# Substitutions at the interface of a minibinder and a DUF1902 domain-containing protein

The target is a DUF1902 domain-containing protein from an unclassified *Streptomyces*, and the binder is a minibinder of 86 residues.

Target sequence: MSDRTAVEYHWIITLTGTLGPERTQVTVGDRGTVTHIPANTTRAQICDELVASIKDAVLARTGMLLEEPNIVCFQLEPNQL

Starting binder sequence: PSLKELFRRLISLIGKINKKSGRPFTLTIPFPYEEEEEEEEEEEEGERVRPGLYLTFVIPANDDDDEEFFDEILRVIAMIMRALLN

Backbone model:
Amino acid sequence: MSDRTAVEYHWIITLTGTLGPERTQVTVGDRGTVTHIPANTTRAQICDELVASIKDAVLARTGMLLEEPNIVCFQLEPNQL
Amino acid sequence: PSLKELFRRLISLIGKINKKSGRPFTLTIPFPYEEEEEEEEEEEEGERVRPGLYLTFVIPANDDDDEEFFDEILRVIAMIMRALLN
């Protein structure tokens, strides 16, 4: 189960969705790095966590929840070339 | 006005114009992270480094019926940018 070797990953994610009662269409992009032990996680788990994190960040910044999010782009690769 | 109020106003204004036009134009607004004074340091496993979140809007081309909304959108954008850059 546990591999003690952590790996740093670079990720990019782009979502579309709507904000506010007018259902204003927006595109939300984010990128960053994350460090995980590969034996302890999956790409799907990281993707789900990133979507949730982006919704939380948008809510914190705008006071509005991103509705009907659709993933347009998701990339996750080891950061080291 | 708070940054949240400015964004709420911006989103509402853009949403009203979007219903009228088919010639969109794109605006991207970055969300900076909080102050560096938080003495942040590198954390261990699981820590997420997030250099920047951005939000992109599709803004329709202005027409005569929408000029009031478009002028207000530009004003609100200027207020947001001032708040984010300072």

The site lies mainly on the target's strand segment T24 to H36 and its helix from E49 to T62. It mixes nonpolar side chains (V26, V28, A57) with charged ones (E22, D30, R31, R61). Both the structures and the binding effects below come from computation, and no experiment has yet tested them. The model does not place the starting design on the target with any certainty, so it offers no reliable contacts to begin from.

## Helix 1 and strand 3

The first candidate carries two substitutions in the binder: I to L at position 11, in helix 1, and Y to N at position 54, in strand 3. In simulations of the complex with the target, this variant is predicted to bind about as favorably as the incumbent, which is kept. Neither residue has a dependable position before or after, so the contacts cannot explain the result.

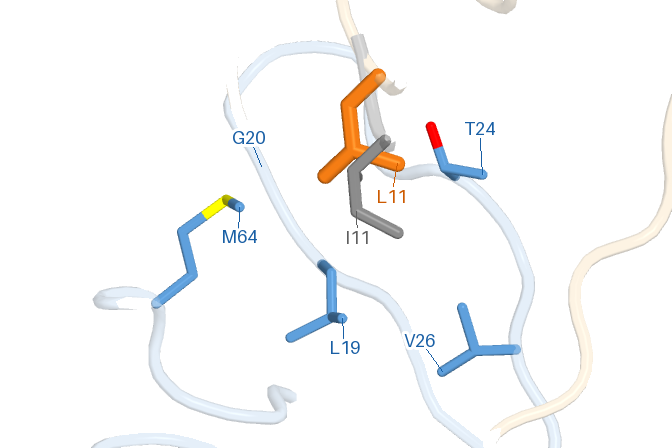
Close-up of I to L at position 11, with the old side chain gray, the new one orange, and the target's L19, G20, T24, V26 and M64 blue. Throughout, dashed lines are the polar contacts of just the one model drawn; some don't hold up in repeat predictions, and the text doesn't count them.

The next candidate replaces Y with F at position 54, which removes a hydroxyl group and keeps the aromatic ring. The substitution seems to leave predicted affinity intact, and the incumbent stands. The pose is again unsettled, so the role of the hydroxyl stays open.

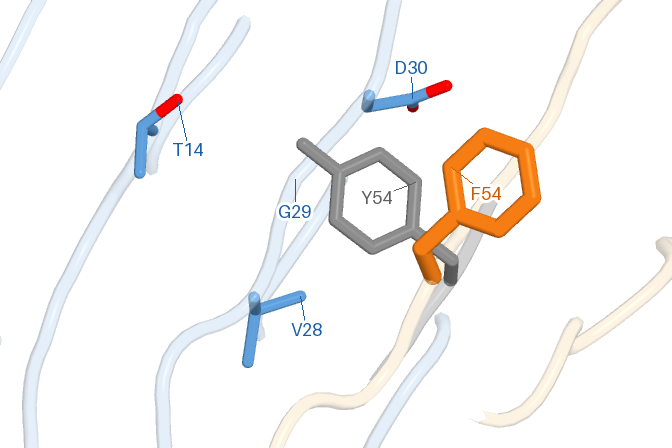
Close-up of Y to F at position 54, with the target's T14, V28, G29 and D30.

## Strand 3 and the loop before it

Two substitutions come together here: R to P at position 48, in the loop, and L to M at position 53, in strand 3. Carrying both, the binder is probably stronger than the incumbent, and it becomes the new one. The model now finds a dependable pose, with P48 against the target's W11 and V34 and M53 against V28 and D30. A nonpolar proline may suit W11 and V34 better than a charged arginine, but the effects of the two substitutions cannot be separated.

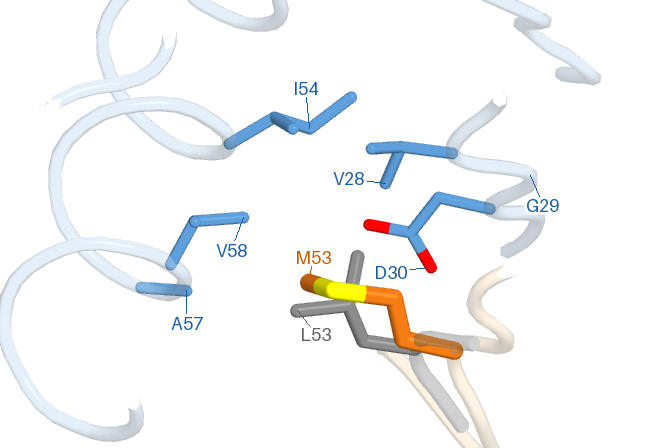
Close-up of L to M at position 53, with the target's V28, G29, D30, I54, A57 and V58.

The following candidate pairs R to K at position 50 with F to M at position 57, both in strand 3. Per the model, predicted binding relative to the incumbent moves neither up nor down, and the pair is not carried forward. R50 had rested on the target's W11 and formed a salt bridge with D30 and a hydrogen bond to S53; K50 holds no lasting contact. F57 had touched T24 and V26, and M57 keeps only V26. Contacts gained by M53 with A57 and by L55 with V26 may offset these losses.

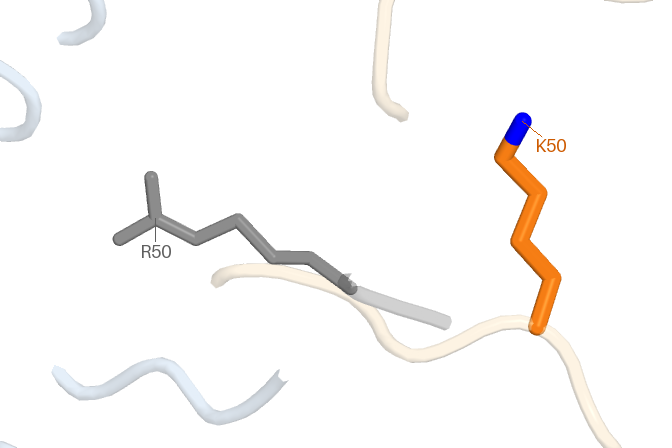
Close-up of R to K at position 50, with the old binder laid onto the new pose and no target residue close enough to be drawn.

At position 56, also in strand 3, T is replaced by H. In this variant the modelled bond with the target is about as strong as in the incumbent, which remains. The backbone pairing with the target's T27 survives, and H56 also lies against T27. Since the pairing does not depend on the side chain, the strand plausibly tolerates the larger residue.

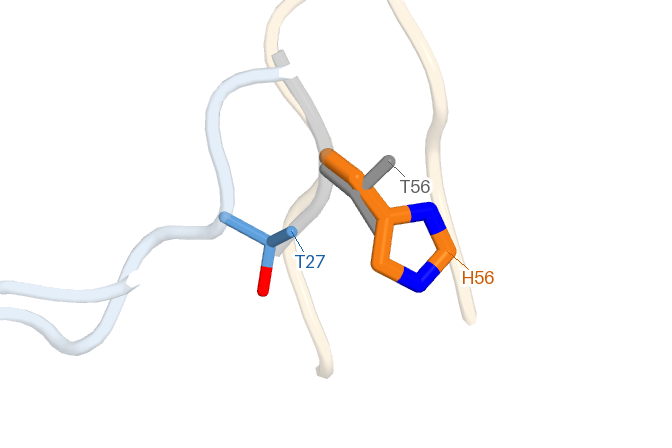
Close-up of T to H at position 56, with the target's T27.

## The inner face of helix 1

The next candidate combines I to H at position 14, in helix 1, with R to Y at position 50. In simulations of the complex, it is predicted to bind less favorably than the incumbent and is set aside. I14 had rested on the target's T24, and R50 had held D30 and S53; in the variant, neither new side chain has a reliable position. The loss of a positive charge facing D30 and of a nonpolar side chain on the helix could each contribute, and this pair cannot tell them apart.

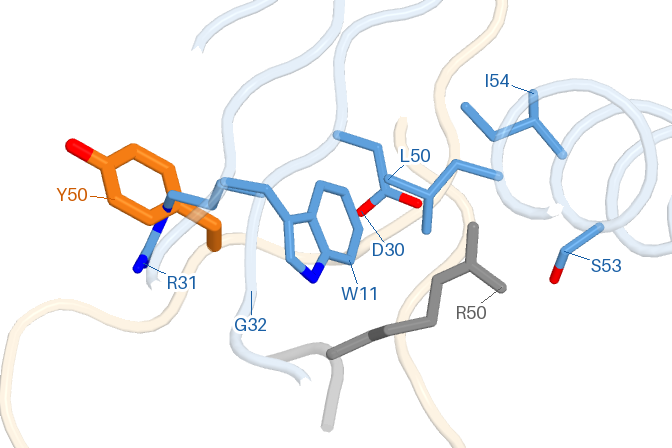
Close-up of R to Y at position 50, with the variant laid onto the earlier design's pose and the target's W11, D30, R31, G32, L50, S53 and I54.

Position 11 returns with I to M. The substitution seems to diminish predicted affinity, and the incumbent stays. I11 had sat among the target's L19, T24, T62 and M64, with its backbone hydrogen-bonded to T24, whereas M11 has no dependable placement. Methionine is also nonpolar, so the difference more likely lies in shape than in polarity.

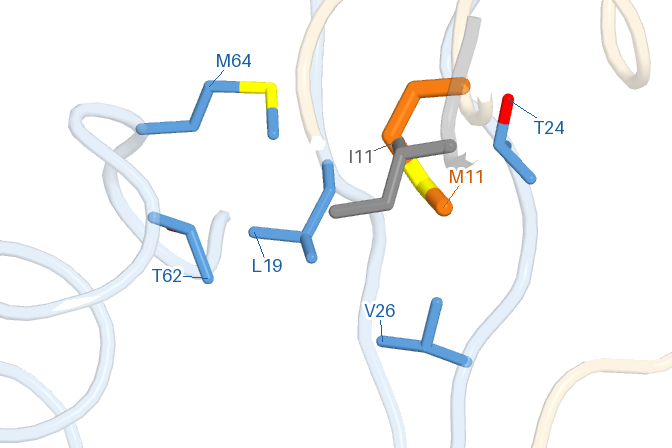
Close-up of I to M at position 11, with the target's L19, T24, V26, T62 and M64.

One residue along the helix, S becomes T at position 12. Carrying it, the binder is probably no different from the incumbent, which is retained. S12 grazed the target's E22, and T12 grazes E22 and M64. The added methyl group seems to change little where contact is this slight.

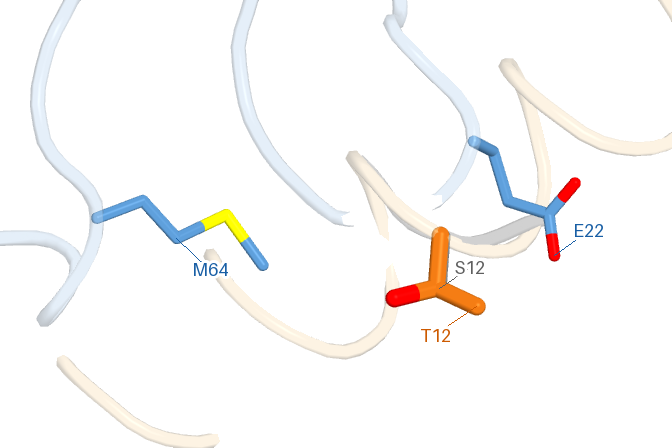
Close-up of S to T at position 12, with the target's E22 and M64.

## The start of strand 3 and the adjoining loop

At position 51, near the start of strand 3, P is replaced by D. Per the model, predicted binding moves upward relative to the incumbent, and the variant takes its place. P51 had only rested on the target's R31; D51 forms a salt bridge with R31 and pairs with it through the backbone. Opposite charges are the likely reason for the gain, which outweighs some contacts lost elsewhere, among them the hydrogen bond from Y33 to D30.

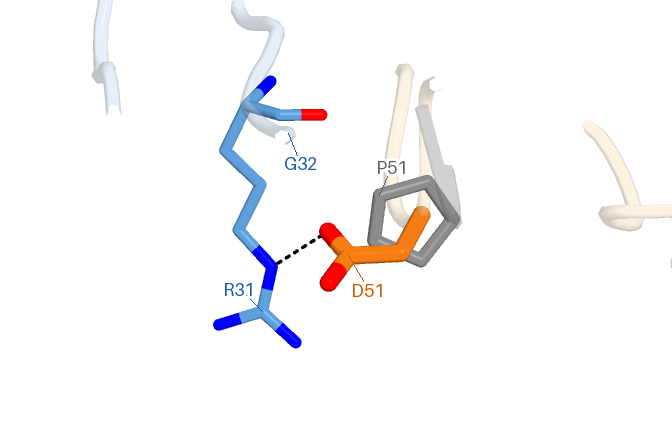
Close-up of P to D at position 51, with the target's R31 and G32.

In the neighboring loop, E is replaced by G at position 47. In this variant the modelled bond with the target is stronger than in the incumbent, and the substitution is carried forward. E47 had only brushed V34; G47 lies lightly against T33, V34 and E49, and P48 now reaches E49 as well. Removing a negative charge close to the acidic E49 may help.

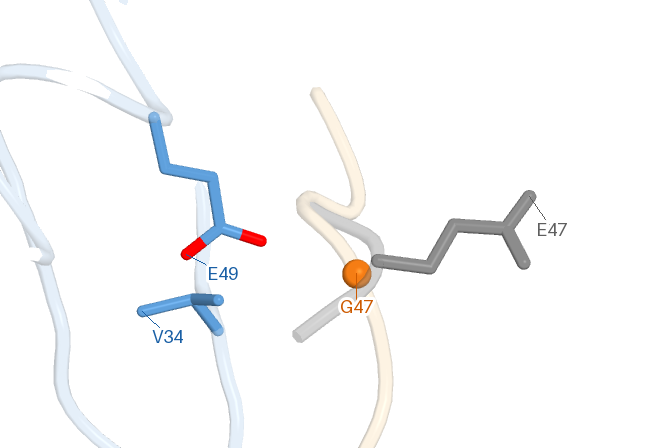
Close-up of E to G at position 47, with the target's V34 and E49.

## The helix edge and the chain end

This candidate joins K to V at position 16, in helix 1, with E to Q at position 39, in strand 2. In simulations of the complex, it is predicted to bind less favorably than the incumbent, which is kept. Residue 39 has no steady contact with the target in either version. Residue 16 stays against the target's E22, but valine lacks the positive charge that complements this acid, a probable though not isolated cause.

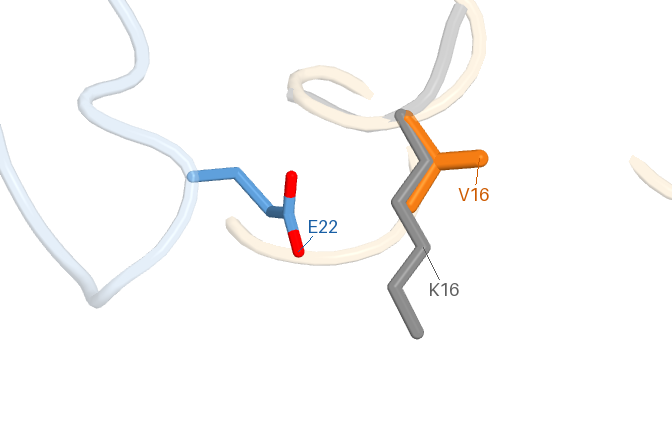
Close-up of K to V at position 16, with the target's E22.

At the last residue of the binder, N becomes Q at position 86. The substitution seems to leave predicted affinity intact, and the incumbent holds. Neither side chain has a steady contact with the target, which fits the neutral result.

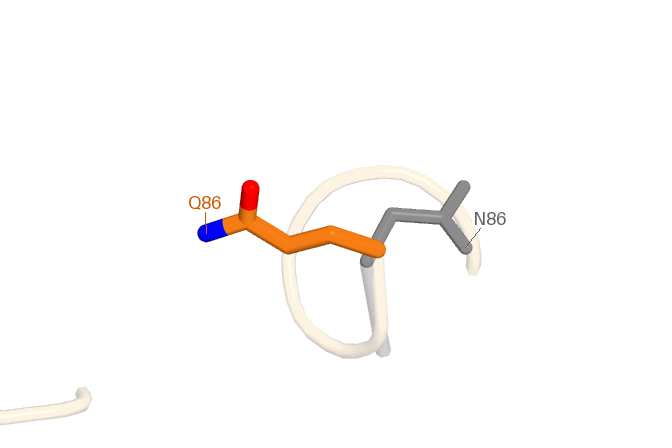
Close-up of N to Q at position 86, with no target residue close enough to be drawn.

## The nonpolar contacts of strand 3, loop and helix 1

At position 57, in strand 3, F is cut back to A. Carrying this substitution, the binder is probably much weaker than the incumbent, and the change is dropped. F57 had rested on the target's V26, while A57 only skims Q25 and V26. The loss of a large nonpolar side chain is the likely reason.

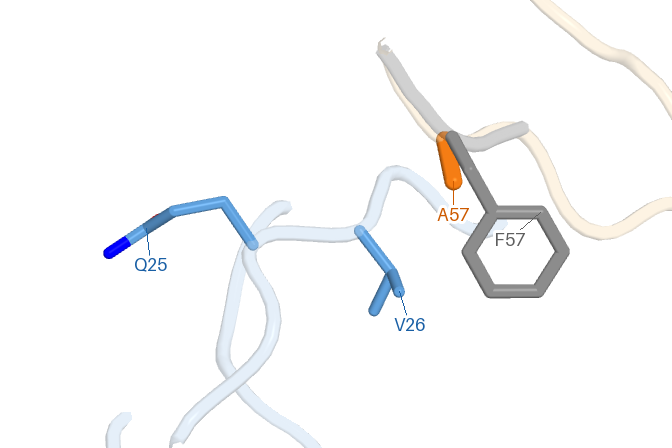
Close-up of F to A at position 57, with the target's Q25 and V26.

In the loop, P is replaced by I at position 48. Per the model, predicted binding relative to the incumbent moves neither up nor down, so the incumbent stays. I48 keeps the contacts with the target's V34, E49 and L50 and gives up S53, while the binder's E45 loses its contacts with H36 and I37. One nonpolar side chain seems to serve about as well as the other.

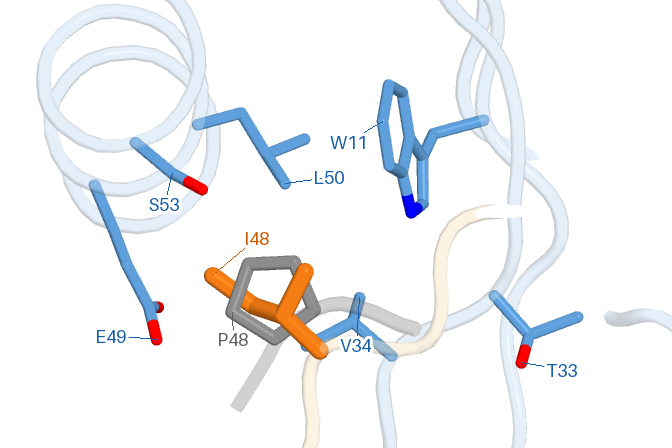
Close-up of P to I at position 48, with the target's W11, T33, V34, E49, L50 and S53.

Position 53 is next, with M replaced by A. In this variant the modelled bond with the target is far weaker than in the incumbent, which remains. M53 had reached D30, I54, A57 and R61; A53 touches only D30. Alanine is probably too short to reach the target's helix, and new contacts by K4 and F31 do not appear to make up for it.

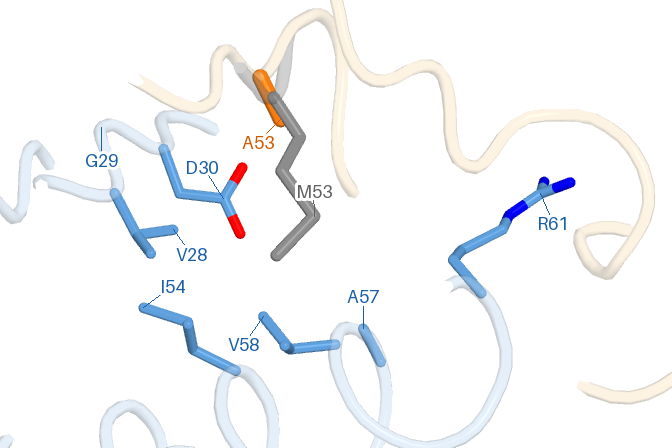
Close-up of M to A at position 53, with the target's V28, G29, D30, I54, A57, V58 and R61.

On helix 1, I is replaced by N at position 14. In simulations of the complex, the variant is predicted to bind far less favorably than the incumbent and is not kept. N14 still rests on the target's T24, so contact alone does not account for the drop. A polar side chain in place of a nonpolar one is a plausible cause.

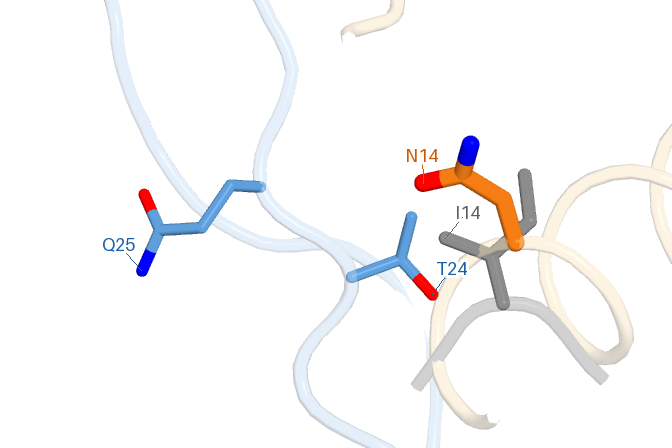
Close-up of I to N at position 14, with the target's T24 and Q25.

## The loop edge and the two helices

At position 44, in the loop, E is replaced by V. The substitution seems to leave predicted affinity intact, and the incumbent stands. Both side chains only graze the target's A6 and T35, so the lost charge appears to matter little here.

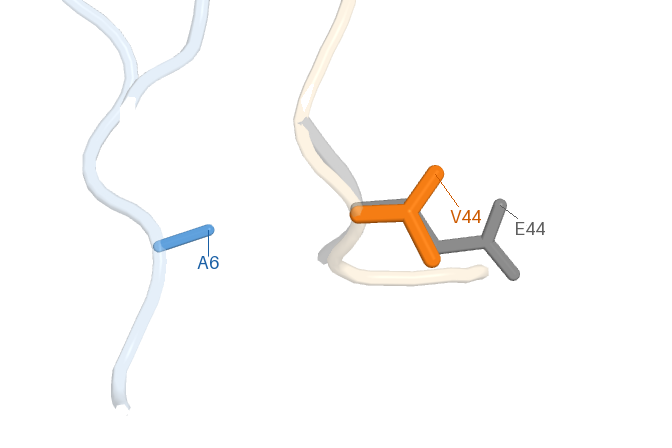
Close-up of E to V at position 44, with the target's A6.

Two substitutions follow, one in each helix: F to L at position 7, in helix 1, and A to I at position 83, in helix 2. Carrying both, the binder is probably stronger than the incumbent, and it replaces it. F7 had rested on the target's T62, while L7 makes only light contact with R61 and T62, and residue 83 has no steady contact in either version. I11 regains T62 and F57 regains T24, but the contacts do not show which substitution matters.

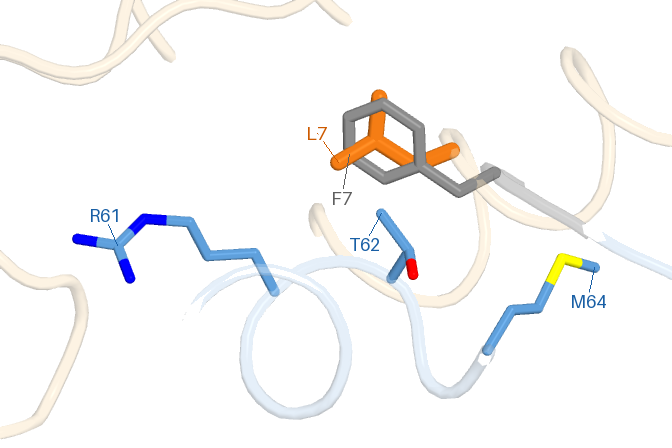
Close-up of F to L at position 7, with the target's R61, T62 and M64.

In helix 2, E is replaced by Q at position 72. Per the model, predicted binding moves downward relative to the incumbent, and the substitution is not adopted. Neither side chain has a steady contact with the target. Several contacts shift elsewhere, with some lost from K4, R8 and I11 and others gained in strand 3, but they do not clearly explain the result.

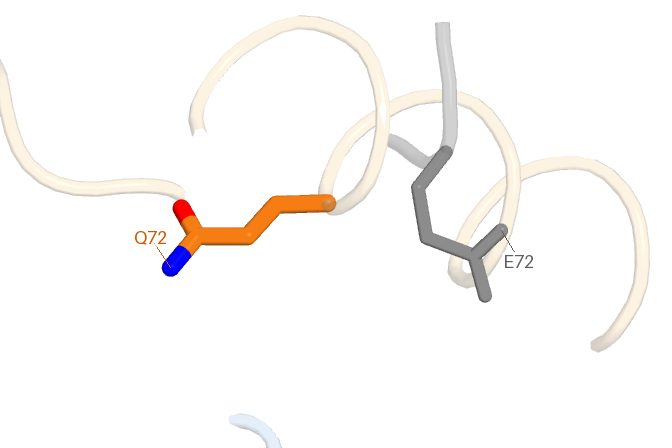
Close-up of E to Q at position 72, with the old binder laid onto the new pose and no target residue close enough to be drawn.

## The final design and what this target wants

The best design overall is therefore the one carrying F7L, E47G, R48P, P51D, L53M and A83I, predicted to bind far better than the start.

Final binder sequence: PSLKELLRRLISLIGKINKKSGRPFTLTIPFPYEEEEEEEEEEEEGGPVRDGMYLTFVIPANDDDDEEFFDEILRVIAMIMRILLN

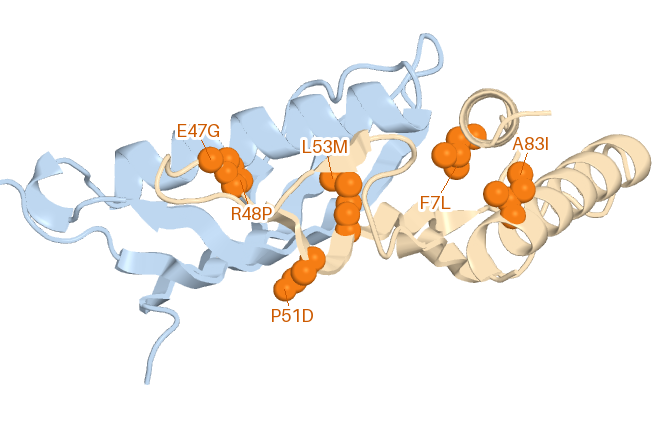
The whole final complex, with the target pale blue, the binder pale orange, and the side chains that differ from the start shown as orange spheres.

The predictions favor a binder that lays strand 3 along the target's strand and adds contacts from helix 1. In the final model, V49, D51, G52, Y54 and T56 pair through their backbones with the target's T33, R31, G29 and T27. A side chain can vary where the backbone does this work, as T56H suggests.

The nonpolar positions appear the most demanding. Position 53 wants a side chain long enough to reach I54 and A57, and position 57 wants a large nonpolar one; cutting either back to alanine is predicted to be very costly. Position 14 favors isoleucine over asparagine. Position 11 favors isoleucine over methionine, while leucine was tried only alongside another change and before the pose had settled. Position 48 accepts proline or isoleucine.

Charge matters where the target is charged. Aspartate at 51 suits R31, and a lysine at 16 probably suits E22. Arginine at 50 faces D30, yet its loss in R50K, made together with F57M, had no clear predicted cost, so its importance remains uncertain. Near E49, glycine at 47 is favored over glutamate.

The predictions advise against shortening the nonpolar contacts or making them polar. They also caution against assuming that residues away from the target are free to change, since E72Q is predicted to weaken binding although residue 72 has no steady contact with the target.